# Reading the interface of a minibinder against a DUF4253 protein

The target was a DUF4253 domain-containing protein from Actinomycetes.

Target sequence: MLDSAAWQAGLLELFGGAFAFAAVGPRTQDDWRRDVQAVMMLKAKDPRGWSALIIPPPSSATAMTDEKPFADLRLEEFDSLLYPVGRESAAQLLVALQGEFYQSANIPDFADREERLMACANRILSRFGQDVRCYTNAAEARNDPNANLMNPETEWNCLSEFTTDCGLVVVSDSEVGVFWTFFED

Starting binder: NPLLDMLREAYRRVKFSYKVTNRKLRAARHEGAPPEEIQNLEATVAMYQKQLVTLWDMIKQVEKEIAQQ

Modelled complex:
């Protein structure tokens, strides 16, 4: 059963070693982009009261109080920056996000952890039900929503000022999720 | 190690160009620049992204080889 503790443990297993943003907000409008934007801008609260995971870079120059990792994006930009992806590809991406430049070879002990990481990714996605819509900024998804995103292409649409950022937007009837990692060397 | 220093310097130079170009691309989209200009900037950004990944992989390989000595 998914609860607050299992949720937090899953997020930490997936993202605990990364500069990461993982948060969920409610659907309050027909236009899910407005609800996603609210989550990205730290203006939404998890409707289940479960904690977000927000991990700044190790040598952070980011102020803890006012800075968000995402740029100030207009709603119309989401259509050009995000591509739909299938559920299996979304789970693969969630696993890959902790790797530097999104490569599984850069994940500590990946060969021993892969099955557990995939189980965590599927548990995170299970929060949103079976009929979810997923979107990513990874360019590989532009032409193939079922691309294997375990090692995505090294091209992405930037949603931040950081060197890299890549992630997943998840949309259900009741909730939106934002799961992102960043790299600034 | 001189090879590692050279690779790290190359990475920093590409990153600088990448961030400048990426900011130009963001501004061009905001201002409604001609589609050809936006497409050229997108291609340049993608080129730099591939270069950064390649340089990072090379840096990690050299670091691994040094650690094994």
């Amino acid at each position: 059963m998914l609860d607050s503790a299992a949720w937090q443990a899953g997020l930490l297993e997936l993202f605990g070693g990364a500069f990461a943003f993982a948060a969920v907000g409610p659907r309050t409008q027909d236009d899910w982009r407005r609800d996603v934007q609210a989550v990205m801008m730290l203006k939404a609260k998890d409707p289940r009261g479960w904690s977000a995971l927000i991990i700044p870079p190790p040598s952070s120059a980011t102020a803890m109080t006012d800075e968000k990792p995402f740029a100030d994006l207009r709603l119309e930009e989401f259509d050009s920056l995000l591509y739909p992806v299938g559920r299996e590809s979304a789970a693969q991406l969630l696993v890959a996000l902790q790797g530097e430049f999104y490569q599984s070879a850069n994940i500590p002990d990946f060969a021993d952890r892969e099955e557990r990481l995939m189980a965590c990714a599927n548990r995170i996605l299970s929060r949103f039900g079976q009929d979810v819509r997923c979107y990513t900024n990874a360019a590989e998804a532009r032409n193939d929503p079922n691309a294997n995103l375990m090692n995505p292409e090294t091209e992405w649409n930037c949603l931040s000022e950081f060197t890299t950022d890549c992630g997943l937007v998840v949309v259900s009837d009741s909730e939106v999720g934002v799961f992102w990692t960043f790299f600034e060397d | 190690n001189p090879l590692l220093d050279m690779l790290r310097e190359a990475y920093r130079r590409v990153k600088f160009s990448y961030k400048v170009t990426n900011r130009k691309l963001r501004a061009a989209r905001h201002e409604g620049a001609p589609p050809e200009e936006i497409q050229n900037l997108e291609a340049t950004v993608a080129m730099y992204q591939k270069q950064l990944v390649t340089l990072w992989d090379m840096i990690k390989q050299v670091e691994k080889e040094i650690a094994q000595q």

All structures and binding outcomes here were predicted by computation, not measured.

## The two helices and their edges

The first variant made the binder mutations R29Q, L52V and W56S. R29 had grazed target R74 and L81, L52 had rested on target F101, and W56 had hydrogen-bonded to target E100 while covering F101, F183 and D185. Predicted binding was much weaker, and the starting design stayed. No reliable complex emerged, plausibly because smaller side chains left the target's aromatic patch uncovered.

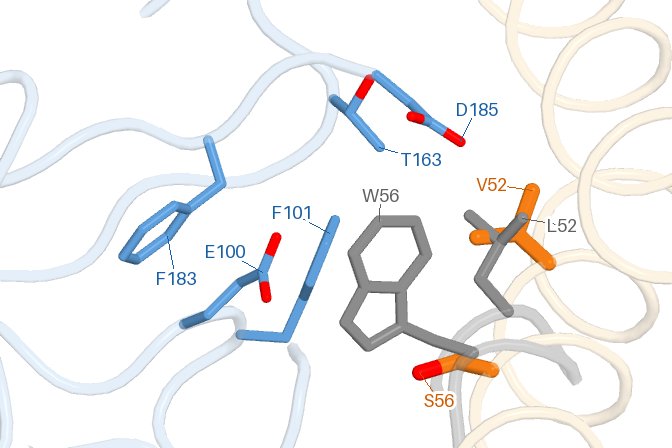
W56S and L52V near target E100, F101 and F183, with old side chains gray, new ones orange and target residues blue. Only one of the repeated predictions is pictured each time, with dashes for its possible hydrogen bonds; the discussion ignores those that don't recur across predictions.

Next came V20A, N40D and E42Q, at positions without lasting target contact. The modelled interaction got stronger, and all three were carried forward. Q42 brushed target N157, binder H30 now bonded to target R74 through its backbone, and binder R23 lost its salt bridge to target E161. These shifts did not clearly explain the gain.

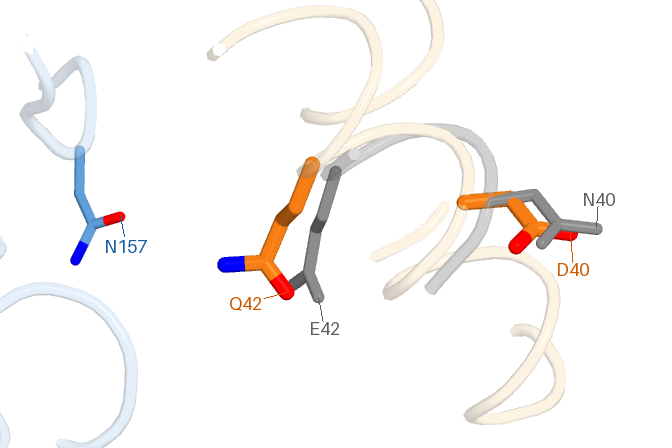
E42Q and N40D, shown with target N157.

P2I, N22Q and H30R changed helix 1. P2 had made no steady contact, N22 had leaned on target C158, and H30 had lain against target R74. Predicted binding improved, making this the best design so far. Q22 only skimmed C158, but R30 formed a salt bridge with target E77 and a hydrogen bond to the target's D72 backbone. Arginine's reach may have outweighed repulsion from R74, although H30R was not tested alone.

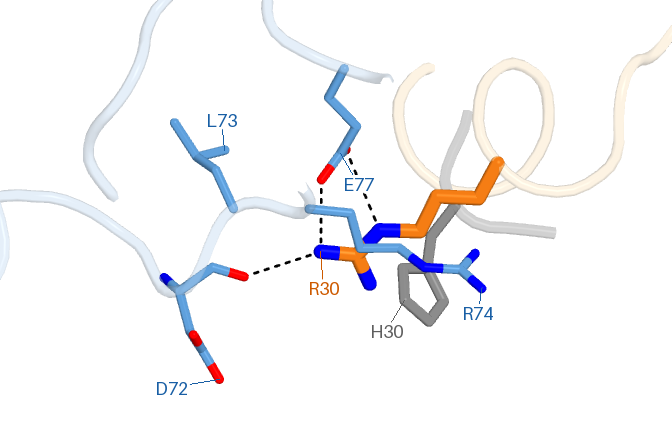
H30R among target D72, R74 and E77.

F16V, S17A and K50R were then tried on that design. Of the old residues, only K50 had reached the target, lightly at T154. The modelled interaction became far weaker, and the mutations were dropped. R50 kept the light touch, while binder K19 lost its bond to the target's E161 backbone, too little to explain so large a decline.

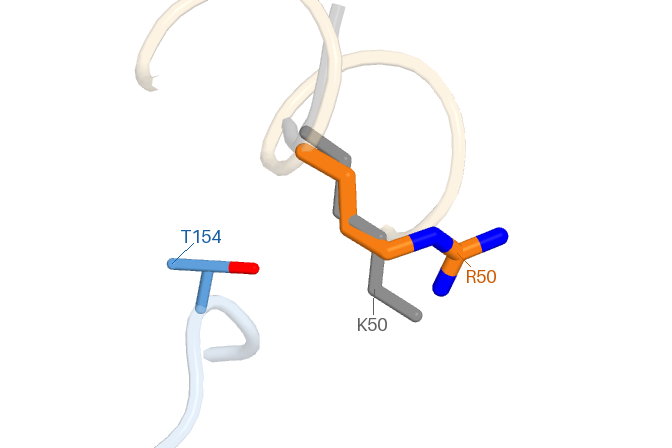
K50R beside target T154.

## Helix 1 along target residues 158 to 163

Another variant combined I2P, Y18K and Q42E. Y18 had lain against target T163 and bonded to its backbone, Q42 had brushed target Y83, R142 and N157, and I2 had lacked a partner. Predicted binding fell sharply, so none was kept. K18 preserved the bond but not the packing, and E42 lost contact. Losing the ring, or adding negative charge near an acidic target, may have been costly.

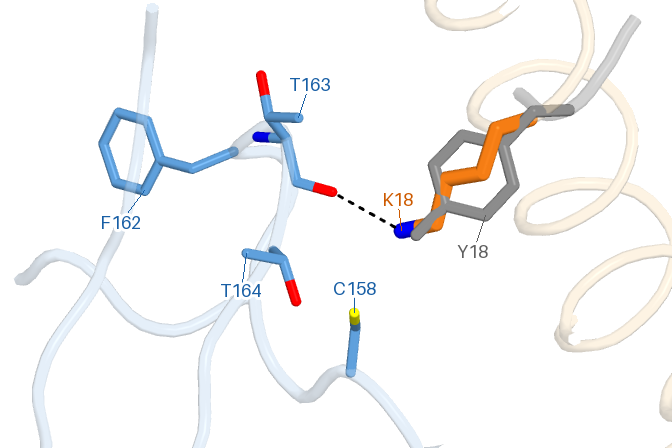
Y18K near target C158, F162 and T163.

K15D, K19R and Q22Y followed. K15 had formed a salt bridge with target D185, K19 had bonded to the target backbone at E161 and F162, and Q22 had skimmed target C158. The variant was discarded with much weaker predicted binding. It had no dependable pose, perhaps because aspartate at binder position 15 repelled D185.

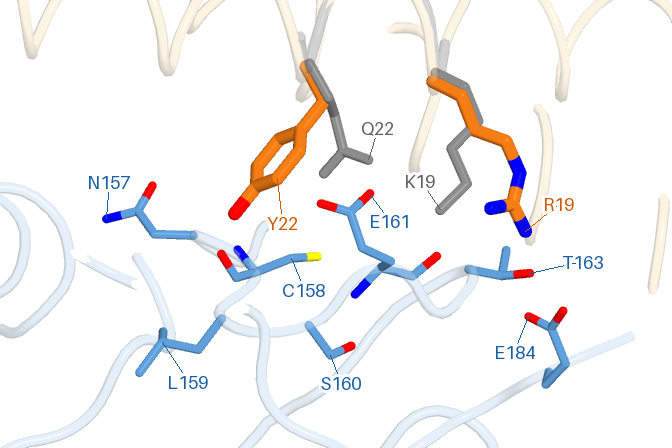
K19R and Q22Y overlaid on the earlier design's pose, near target C158, E161 and E184.

## Helix 2 against target F101 and residues 154 to 156

Q49A, V53Q and D57N altered helix 2. Q49 had bonded to the backbone of target W156, V53 had nestled among target F101, T154 and W156, and D57 had sat near the like-charged target E100. The modelled interaction weakened greatly, and the best design so far stood. A49 lost the bond and Q53 retained only F101, which probably outweighed any relief of repulsion.

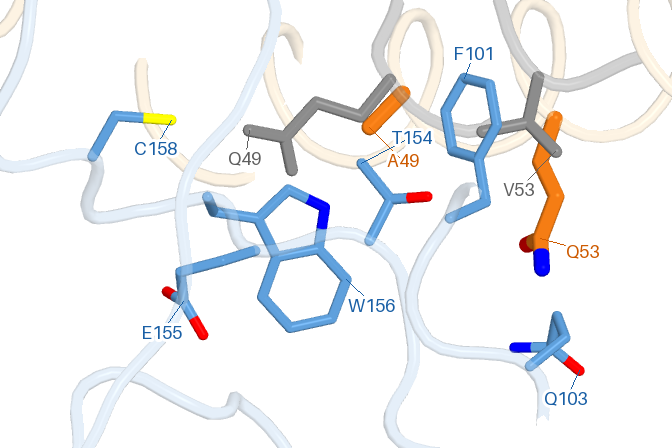
V53Q and Q49A with target F101, T154 and W156.

R30H, V53L and W56V replaced the arginine paired with target E77 and two residues covering target F101. Predicted binding was greatly reduced, and the set was rejected. H30 merely grazed target R74, L53 missed target W156, and V56 held only F101. Contacts thinned on both helices, a likely cause.

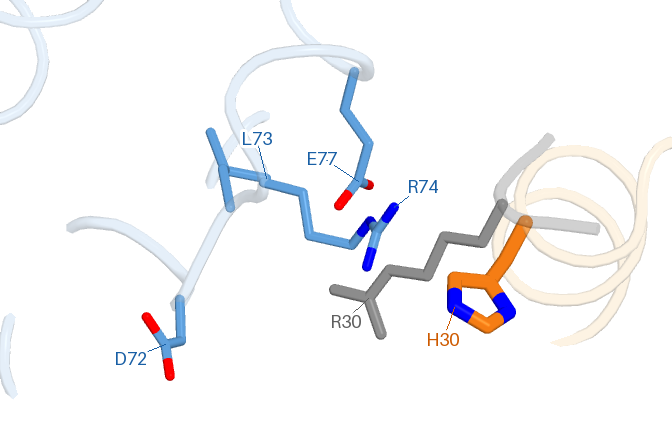
R30H near target D72, R74 and E77.

In the variant with P35E, A46G and D57G, only A46 had been packed against the target, at E155, while D57 had neighbored target E100. Much weaker predicted binding ruled it out. G46 scarcely reached E155, binder R26 lost its salt bridge to target E161, and binder V53 left target W156. Glycines favor flexibility and may have loosened helix 2.

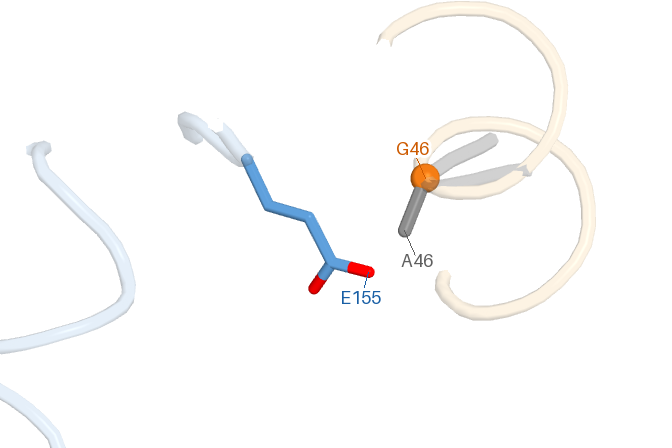
A46G beside target E155.

## The acidic stretches and the aromatic patch

K19R, R29H and K50V changed the lysine bonded to target E161 and F162, along with two peripheral residues. R29 had grazed target S80, L81 and N157, and K50 target T154. Predicted binding was reduced, and nothing was carried forward. R19 gained a salt bridge to target E184 but lost the F162 bond, possibly a poor trade, while H29 and V50 stayed peripheral.

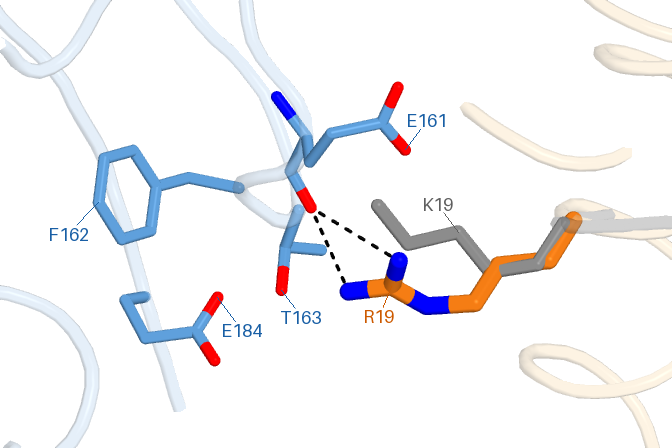
K19R with target E161, F162 and E184.

Y18W, K19R and R30V each replaced a residue bonded to the target backbone, at T163, at E161 and F162, and at D72, respectively. The modelled interaction got much weaker, and the variant was set aside. Without a trustworthy pose the cause was unclear, though valine could not have supplied arginine's polar contacts.

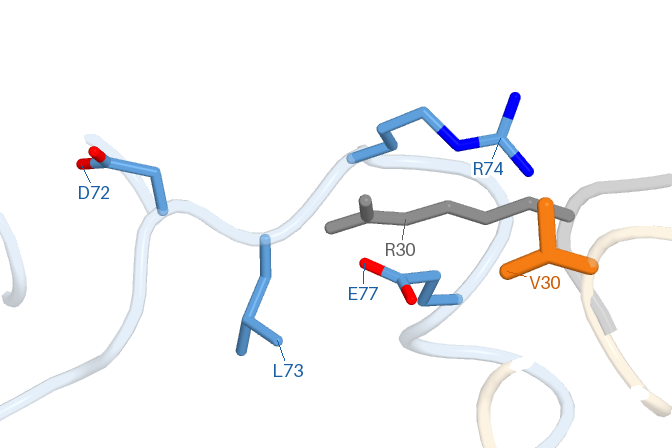
R30V shown with target D72, R74 and E77.

R30L, A46V and W56F came next, at sites facing target E77, E155 and the aromatic patch, respectively. Predicted binding dropped steeply, leaving the best design so far in place. V46 still met E155, but L30 touched only target R74, and F56 covered the patch without bonding to target E100. Nonpolar contact apparently could not replace the lost polar interactions.

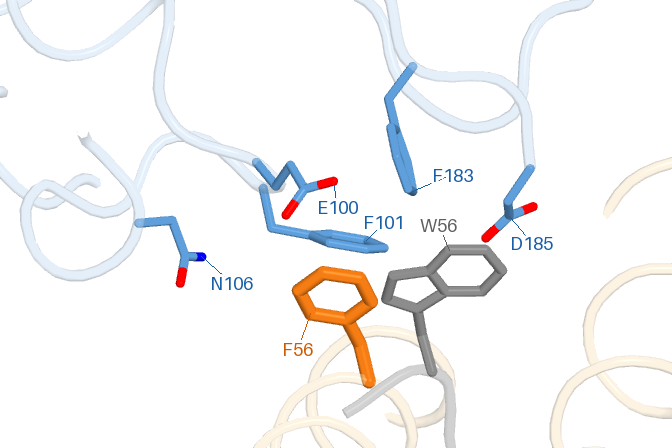
W56F against target E100, F101 and F183.

K19R returned with R29M and V53T, replacing the lysine at target E161 and F162, the arginine grazing target L81, and the valine among target F101, T154 and W156. Predicted binding was far weaker, and all three were dropped. R19 again bridged to target E184, M29 settled on L81, and T53 bonded to T154 but left W156. The new contacts may not have repaid the cost of putting a hydroxyl in a largely nonpolar site.

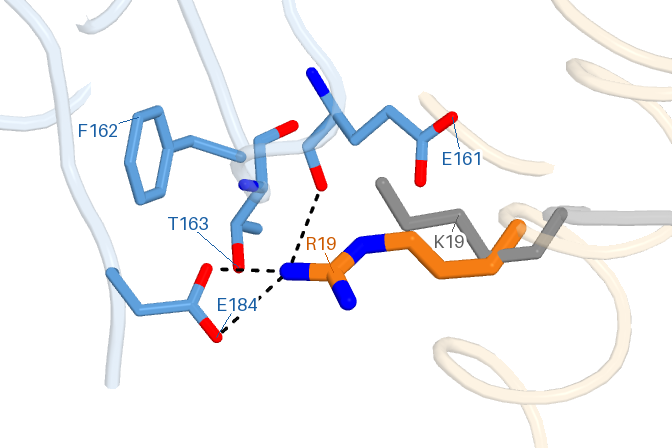
K19R near target E161, F162 and E184.

R29E, A46K and W56Y altered residues lying by target S80, E155 and F101, respectively. The modelled interaction weakened markedly, so the variant was not kept. Y56 still bonded to target E100 but missed target D185, and K46 rested on E155 without a salt bridge. E29 sat near target E77 and may have disturbed its salt bridge with binder R30, which disappeared.

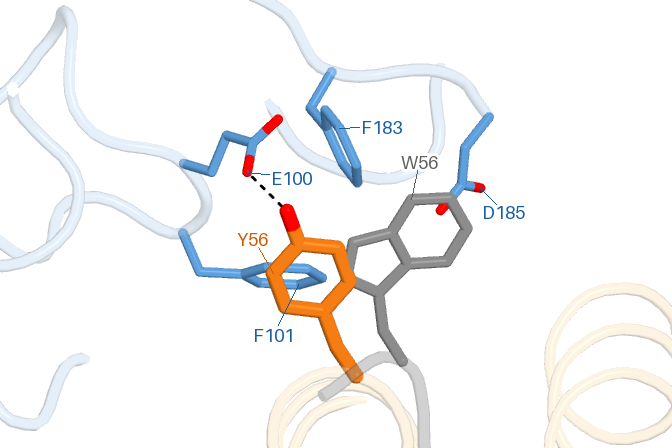
W56Y among target E100, F101, F183 and D185.

K19F, Q42L and V53K replaced the backbone-bonding lysine, the glutamine brushing target N157, and the valine on target F101. This set was rejected with greatly reduced predicted binding. F19 only grazed target E161, L42 made no steady contact, and K53 held only target W156. The binder shifted, and its R26 and R30 lost their bonds to the target backbone, suggesting that mismatched polarity had disturbed the whole fit.

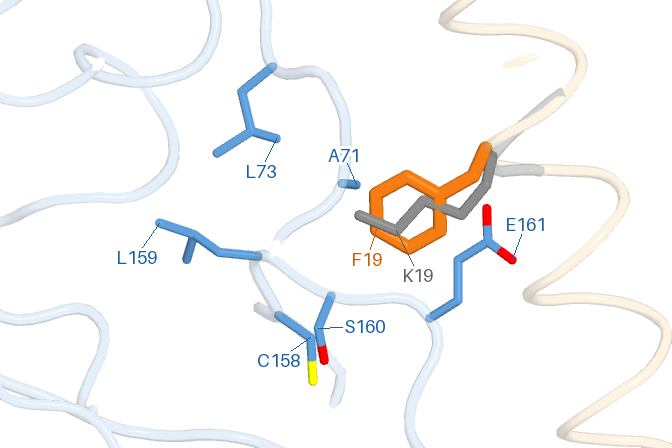
K19F near target S160 and E161, with the old binder overlaid on the new pose.

## The rim around target R74 and E77

Y11H, R30F and L52F changed the tyrosine bonded to target D185, the arginine paired with target E77, and a leucine just reaching target T163. Predicted binding was weaker, and the mutations were left behind. H11 kept its bond but lost its packing, and F30 lay on target R74 without the salt bridge. F52 spread across target F101, T163, F183 and D185, perhaps offsetting part of those losses.

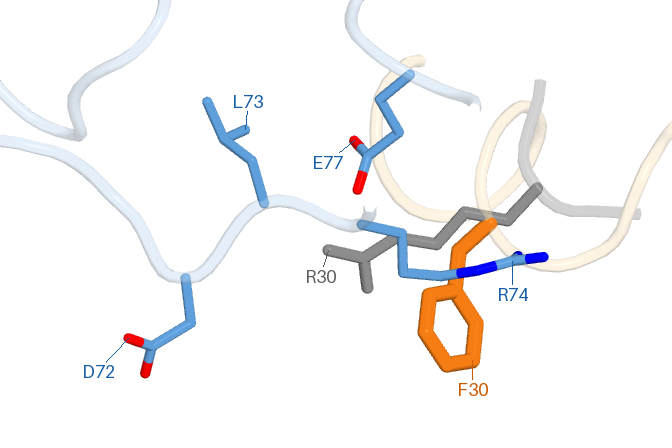
R30F beside target D72, R74 and E77.

Y18F, R29F and R30E affected residues facing target T163, S80 and E77, respectively. The modelled interaction got far weaker, and none was retained. F18, lacking a hydroxyl, lost the T163 bond, while F29 leaned on S80. E30 paired with target R74 but lay near the like-charged E77, and binder R26 switched from target E161 to E77. The charge reversal may have rearranged this polar network.

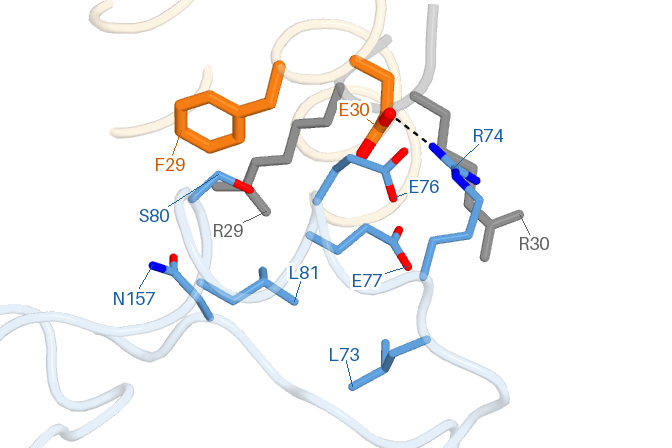
R30E and R29F with target R74, E77 and S80.

Q22N, R30H and D57A changed residues near target C158, E77 and E100, respectively. Predicted binding was reduced, and the best design so far remained. N22 regained its packing on C158 and A57 removed a repulsion, but H30 reached only target R74. Losing the links to target D72 and E77 was the likeliest cost.

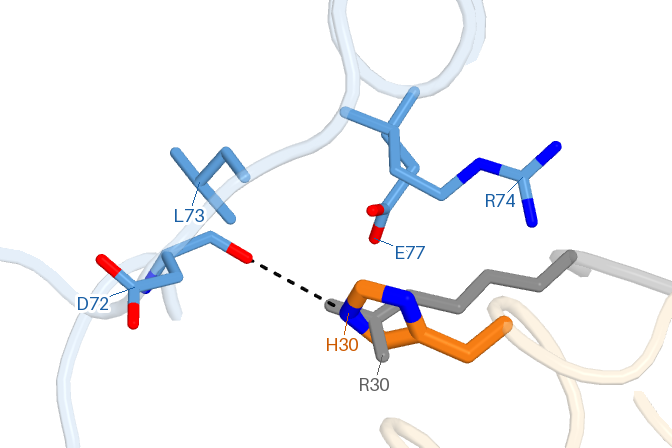
R30H alongside target D72, R74 and E77.

## The whole interface

The best design overall came from the third variant and carried P2I, V20A, N22Q, H30R, N40D and E42Q. Its predicted binding was much stronger than that of the starting design, and its interface was modelled with confidence.

Final binder: NILLDMLREAYRRVKFSYKATQRKLRAARREGAPPEEIQDLQATVAMYQKQLVTLWDMIKQVEKEIAQQ

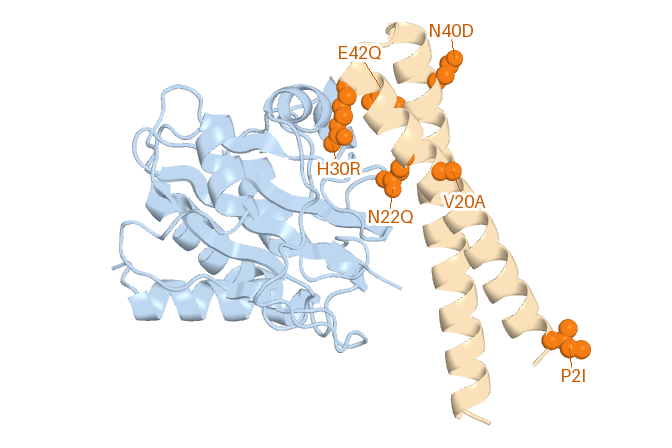
The final complex, with the target pale blue, the binder pale orange and side chains that differ from the start as orange spheres.

Because mutations always came in groups, preferences at single positions remained inferences. On helix 1, the predictions favored positive charges and hydrogen-bond donors: Y11 and K15 for target D185, Y18, K19 and R26 for the target backbone from S160 to T163, and R30 for target D72 and E77. On helix 2, they favored a small A46 against target E155, Q49 bonding to target W156, a compact nonpolar V53 beside target F101, and W56, which both covered the aromatic patch and bonded to target E100.

The predictions disfavored variants with acidic residues at binder positions 15, 29 or 30, polar or larger residues at 53, smaller residues at 56, or glycines in helix 2. Even the conservative K19R appeared only in variants with weaker predicted binding. Overall, they favored keeping the backbone hydrogen bonds and aromatic packing over trading them for new contacts elsewhere.